# Mutations in a minibinder against a Pseudomonas DUF2505 protein

The starting design was a 73-residue, three-helix minibinder modelled against a DUF2505 domain-containing protein from Pseudomonas. All structures and binding effects described here are model predictions, and experiments might show otherwise.

Target sequence, possibly one domain of the protein: MKVNLEHKYNVDVDSLFALFQDPEFIIERYLETGSPSASLLELSDDDGVVIRVERVVEVDVPAFLGKFMQPTTQVLQTEHWHGEPGGPYINDMQVEIKGTPVKLHLTMQLLARGKGCVNLVEIDTKCGIPLIGSKIADFVARDAERTANLEYDFIKSYLKRK

Starting design: MIISVEALYEVLRRASPADAFFIFLALYNQLLEKLEEAREGGEGDEEEVEEYEEAMRELLEAFERVFDEWERR

Predicted structure:
Amino acid sequence: MKVNLEHKYNVDVDSLFALFQDPEFIIERYLETGSPSASLLELSDDDGVVIRVERVVEVDVPAFLGKFMQPTTQVLQTEHWHGEPGGPYINDMQVEIKGTPVKLHLTMQLLARGKGCVNLVEIDTKCGIPLIGSKIADFVARDAERTANLEYDFIKSYLKRK
Amino acid sequence: MIISVEALYEVLRRASPADAFFIFLALYNQLLEKLEEAREGGEGDEEEVEEYEEAMRELLEAFERVFDEWERR
């Protein structure tokens, strides 16, 4: 399942890239888009910029299922950014629900456009679960699209405050 | 795994889509781990493998019913 988004911003591309690698912004972004339990596991710049975030998702588990499952699950996000000043900046992001065959891959391209910039987002989801894997991939893609648009709205609001 | 398909379906259909999704994945993962452990076990585990395979089919059927209901909304 593939979804494409175009997000436009009124700041230059280097300023937007700096924001995406800012540890305070990274955590605030997750908090404001519904992931209050995000932890920054890695932020390094040895070979491009690598960002790893772990989220713990709380699930409302009925009591009779409590002996079969924990009321939380872990989601790991890994980003690899490359680029030079003036752009383009390219992000390859992997999202994993630990212990499952659900794979979410996003690519971002930050491009200068006039005095502002644009982020071209491609969402690609795959799931190998028998019978329902394509339905799962479609559900995850739609949720990722919704979340990406929430992040876009948050980023615009954040930039107005700066 | 002692949960009936109908009981699981009722849990999943009443949960929010996000909760139902994560409940399904957690149970799927647990069953998959148990199935893998049973397949690596010694003699006598064939009955256990069949039990986990049946539980897996039932889980997939329950969530498919829930997902089809989401599509009709």

Binder helix 2 made most of the contacts, laying F21, F22, F24 and L25 across a largely hydrophobic surface that included target V57, I97, I129 and I136. Helix 3 rested against target I132, K135 and F139, while the binder's N-terminus and helix 1 reached target F64 and F68. All mutations below were in the binder.

1. For the L60→Y + F67→L mutant, predicted affinity held steady against the starting design. Position 60 left target I132 for I129 and L131, and the tyrosine hydrogen-bonded to the backbone of target P130. The smaller L67 kept target K135 but lost F139. Binder F63 also lost target I132, and binder E71 came near the like-charged target D138. Gains and losses may have cancelled, and neither mutation was kept.

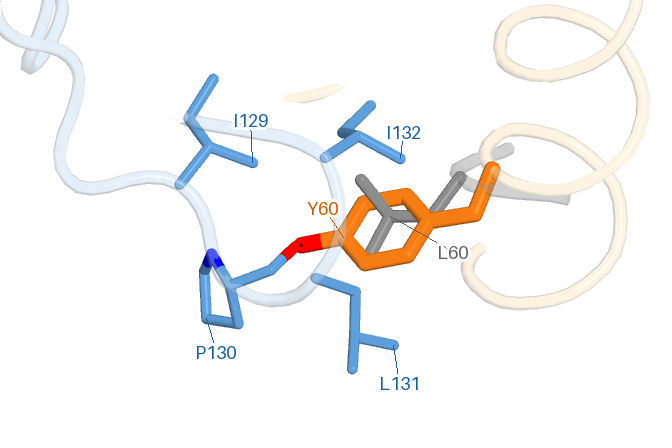
L60→Y beside target I129, P130, L131 and I132, with the old side chain gray, the new one orange and target residues blue. The close-ups each come from a single predicted structure, whose polar contacts are dashed; the description keeps to bonds found in a majority of the models.

2. The short version for D19→K + A26→W + F63→I: likely worse binding. The mutant could not be placed reliably on the target and was dropped. Lysine might have relieved the repulsion between binder D19 and target D60, but tryptophan may have crowded target M69, and isoleucine may have covered target I132 and I136 less well.

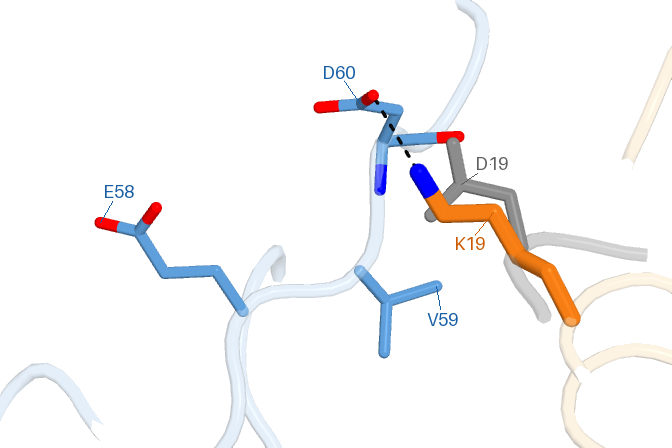
D19→K beside target E58, V59 and D60.

3. F22→E + F24→Q + A26→V was flagged as probably looser than the running best. No dependable binding arrangement emerged, and the set was discarded. F22 had lain against target V57, V59, T73 and I97, and F24 against target I129, I132 and I136. Charged or polar side chains plausibly suited these mostly nonpolar patches poorly, although the valine beside target M69 may also have contributed.

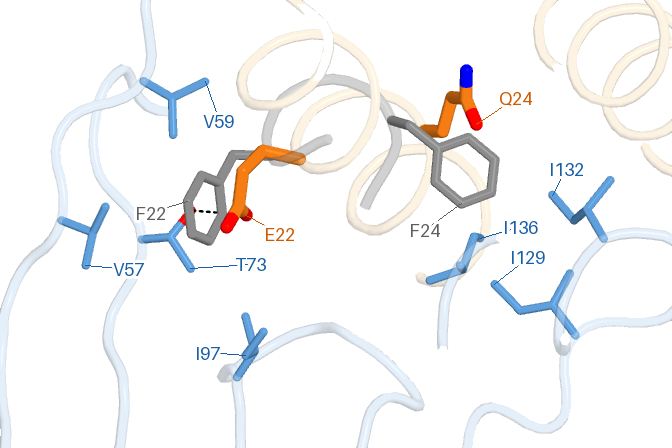
F22→E and F24→Q with target V57, V59, T73, I97, I129, I132 and I136.

4. For the P17→A mutant, predicted affinity declined. P17, in helix 2, had rested on target F139, and with alanine the binder's position became uncertain. The proline ring may have supplied both a nonpolar contact and useful backbone rigidity, and it stayed.

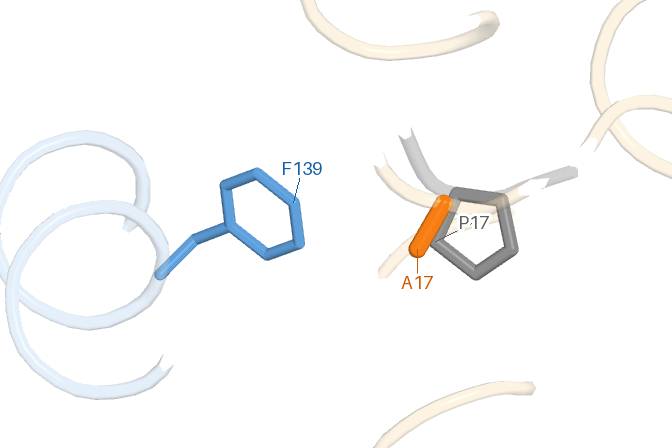
P17→A beside target F139.

5. The short version for I2→F + E33→A + E64→D: likely better binding. Positions 2 and 33 had no stable target contact before or after. D64, one methylene shorter than glutamate, preserved both the contact with target I132 and the salt bridge to target K135. The contacts did not explain the gain, but all three mutations entered the running best.

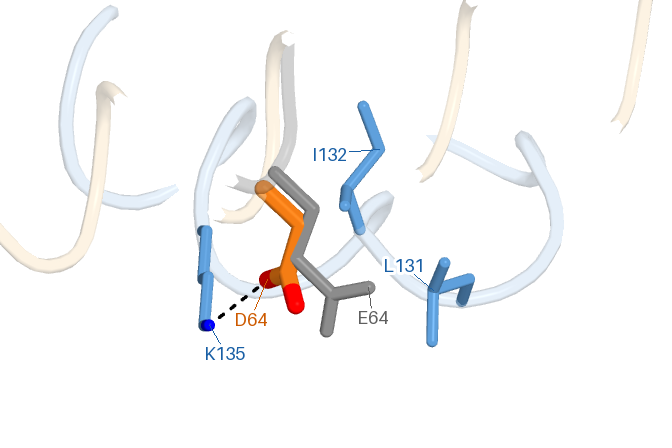
E64→D beside target L131, I132 and K135.

6. V11→F + F67→L was predicted to be tighter than the running best. F11 met the same target residues as valine, P62 and F64, with a larger, aromatic surface. L67 kept target K135 and exchanged I136 and F139 for I132, while binder I3 lost target F68. Because F67→L had brought no net gain in mutant 1, F11 was a plausible source, though neither mutation was tested alone. Both were carried forward.

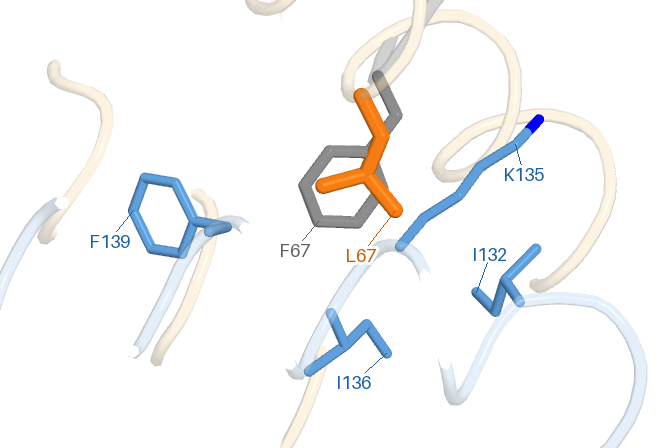
F67→L among target I132, K135, I136 and F139.

7. For the F63→V mutant, predicted affinity declined sharply. Phenylalanine had spanned target I132 and I136 from helix 3, whereas valine reached only I132. Binder L67 picked up target I136, apparently without compensating. This isolated mutation suggested that the two isoleucines needed a large hydrophobic partner at position 63, and F63 stayed.

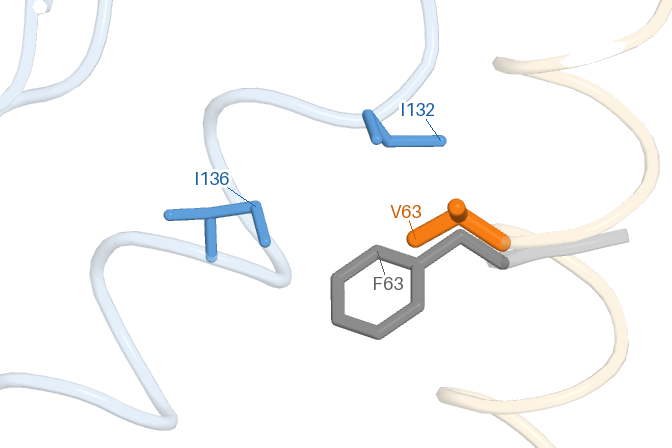
F63→V beside target I132 and I136.

8. The short version for Q30→N: likely better binding. In the running best, glutamine touched target F68 but no longer made the backbone hydrogen bond it had in the starting design. Asparagine made both contacts, perhaps because its shorter side chain placed the amide better. Elsewhere, binder I3 gained target F68, binder L8 gained target L65, and binder F22 traded target V59 for V75. The close approach of binder D19 to the like-charged target D60 also disappeared. N30 was adopted.

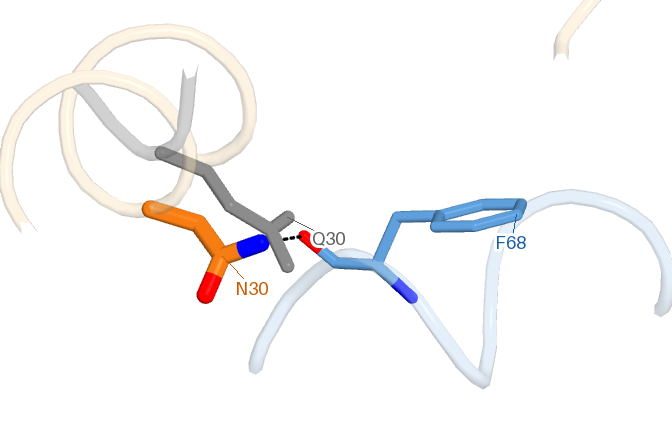
Q30→N beside target F68.

9. F22→Y was flagged as probably indistinguishable from the running best. Tyrosine retained target V57, T73 and I97 and lost V75. The patch appeared to accept either aromatic ring, with no evident benefit from the hydroxyl, and the running best was unchanged.

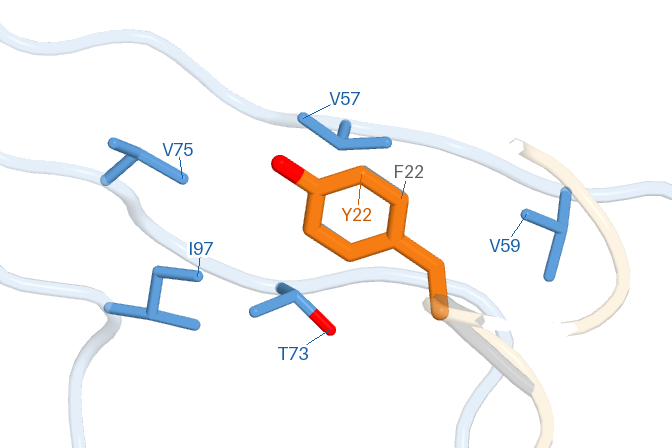
F22→Y among target V57, V59, T73, V75 and I97.

10. For the L8→F + L27→V + D68→Y mutant, predicted affinity declined. Position 8 still touched target L65, but shortening L27 gave up target L65 and F68, leaving only M69. Y68 forfeited the salt bridge to target K135 and found no lasting contact in its place. Either loss could have accounted for the decline, and the set was dropped.

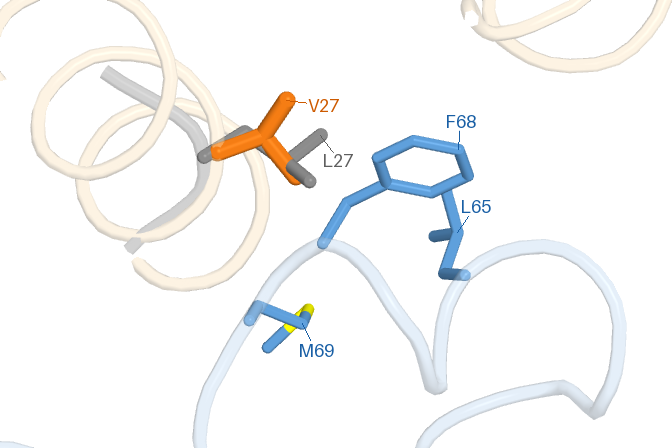
L27→V beside target L65, F68 and M69.

11. The short version for K34→R: likely no change. Neither side chain engaged the target consistently from this helix 2 position, and the positive charge was conserved. Lysine was retained.

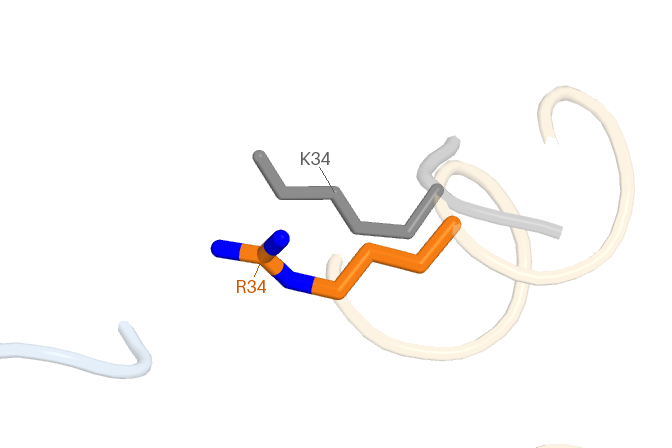
K34→R, with no target residue near enough to be drawn.

12. M1→S + F22→Y + N29→V was predicted to be tighter than the running best. Serine only grazed target F68, which methionine had lain against, and Y22 again lost target V75. Position 29 shifted from target G99 to T100, whose methyl group could suit valine. Since F22→Y alone had been neutral, the gain plausibly came from one of the other two mutations or from the combination. All three were carried forward.

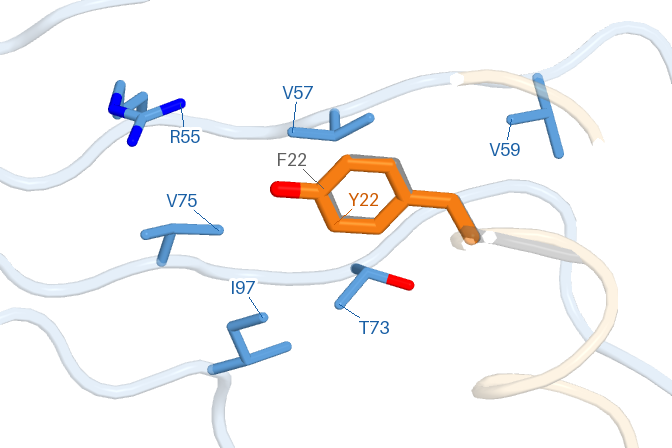
F22→Y with target R55, V57, V59, T73, V75 and I97.

13. For the P17→I + F63→S + L67→D mutant, predicted affinity fell steeply. The complex could not be modelled with confidence, and the set was discarded. P17 had contacted target F139, while F63 and L67 together had covered target I132, K135 and I136. Serine and aspartate probably left the isoleucines without nonpolar partners, and replacing P17 or F63 alone had already been unfavorable.

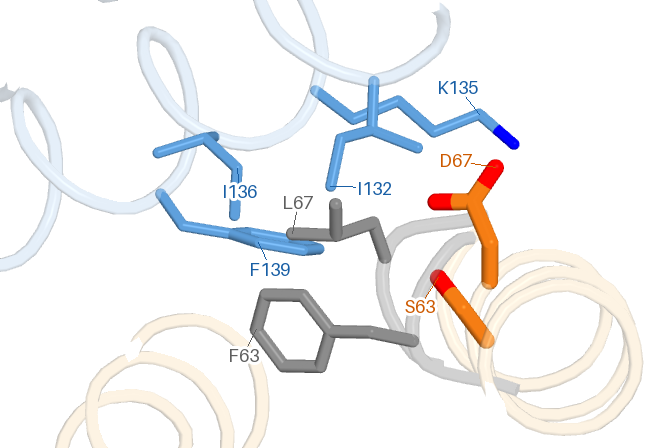
L67→D and F63→S with target I132, K135, I136 and F139.

14. The short version for A18→R + A26→G + R73→Q: likely no change. Where A18 had made no regular contact, arginine formed a salt bridge with target D143 but also approached the positive target R146. Glycine lost alanine's packing against target M69, only brushing it and F68. Position 73 stayed off the interface, and none of the three was kept.

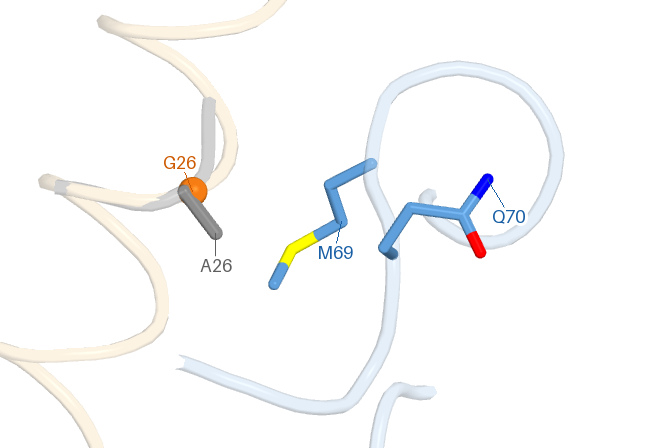
A26→G beside target M69 and Q70.

15. A26→G alone was flagged as probably indistinguishable from the running best. Contact with target M69 again faded, and binder L25 lost target V102. The alanine methyl therefore seemed to contribute little, although A26 remained in place.

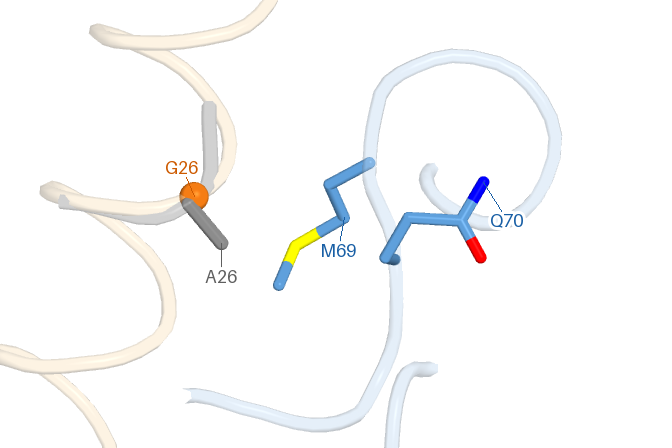
A26→G with target M69 and Q70.

16. For the F2→H + A7→R + F24→Y mutant, predicted affinity dropped markedly. F2 had by now settled against target F68, and histidine lost that contact. R7 lay against target F64, which alanine had scarcely reached. Y24 kept target I129, I132 and I136, but binder F63 lost I132. A hydroxyl among isoleucines or a charge beside phenylalanine may have been costly, but these effects could not be separated from the lost contacts. The set was rejected.

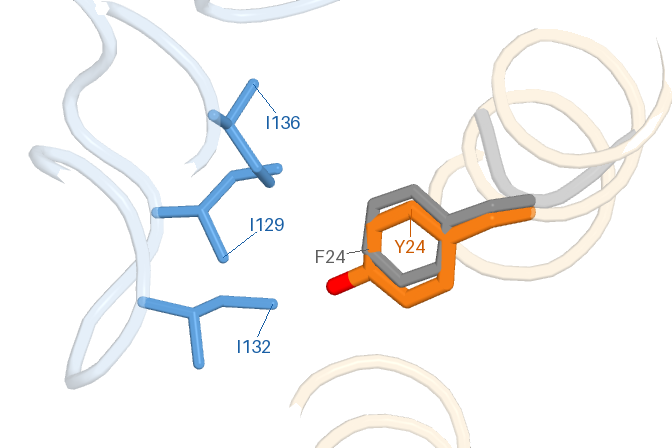
F24→Y among target I129, I132 and I136.

17. The short version for A18→R: likely no change. Unlike alanine, arginine reached target D143 to form a salt bridge, this time lying near the positive target R55. Binder D19 also gained target V59. Attraction and repulsion may have offset each other, as in mutant 14, and alanine was retained.

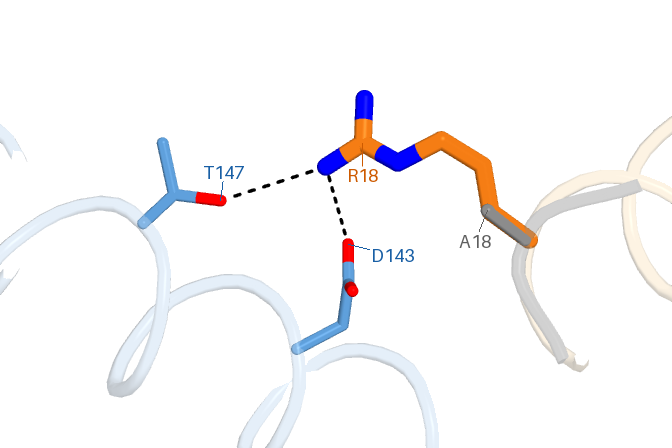
A18→R beside target D143 and T147.

The best design overall was mutant 12, which carried I2→F + E33→A + E64→D, V11→F + F67→L, Q30→N, and M1→S + F22→Y + N29→V. It was predicted to bind far better than the starting design, with a confidently modelled interface.

Final design: SFISVEALYEFLRRASPADAFYIFLALYVNLLAKLEEAREGGEGDEEEVEEYEEAMRELLEAFDRVLDEWERR

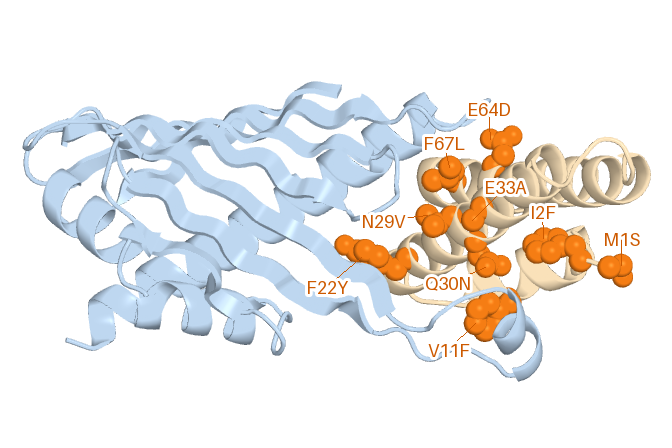
The whole final complex, with the target pale blue, the binder pale orange and side chains that differ from the start as orange spheres.

The predictions favored a broad hydrophobic face on binder helix 2. It set F21 against target I97, F139 and V140, either phenylalanine or tyrosine at 22 against target V57, T73 and I97, and F24 against target I129, I132 and I136. Binder I23, L25, L27, Y28 and V29 extended this face. Single mutations gave the clearest support to proline at 17 against target F139, a large hydrophobic residue at 63 across target I132 and I136, and asparagine at 30 bonded to the backbone of target F68.

Around this core, the favored designs covered target F64, L65 and F68 with nonpolar residues at 2, 3, 8 and 11, and paired acidic residues at 64 and 68 with target K135, although none of these was tested singly. The predictions argued against shrinking binder F63 or replacing P17. On the weaker evidence of combined mutations, they also disfavored shortening L27, removing the charge at 68, and placing charged or strongly polar groups on the hydrophobic patches. Arginine at 18 or 34 offered no predicted gain.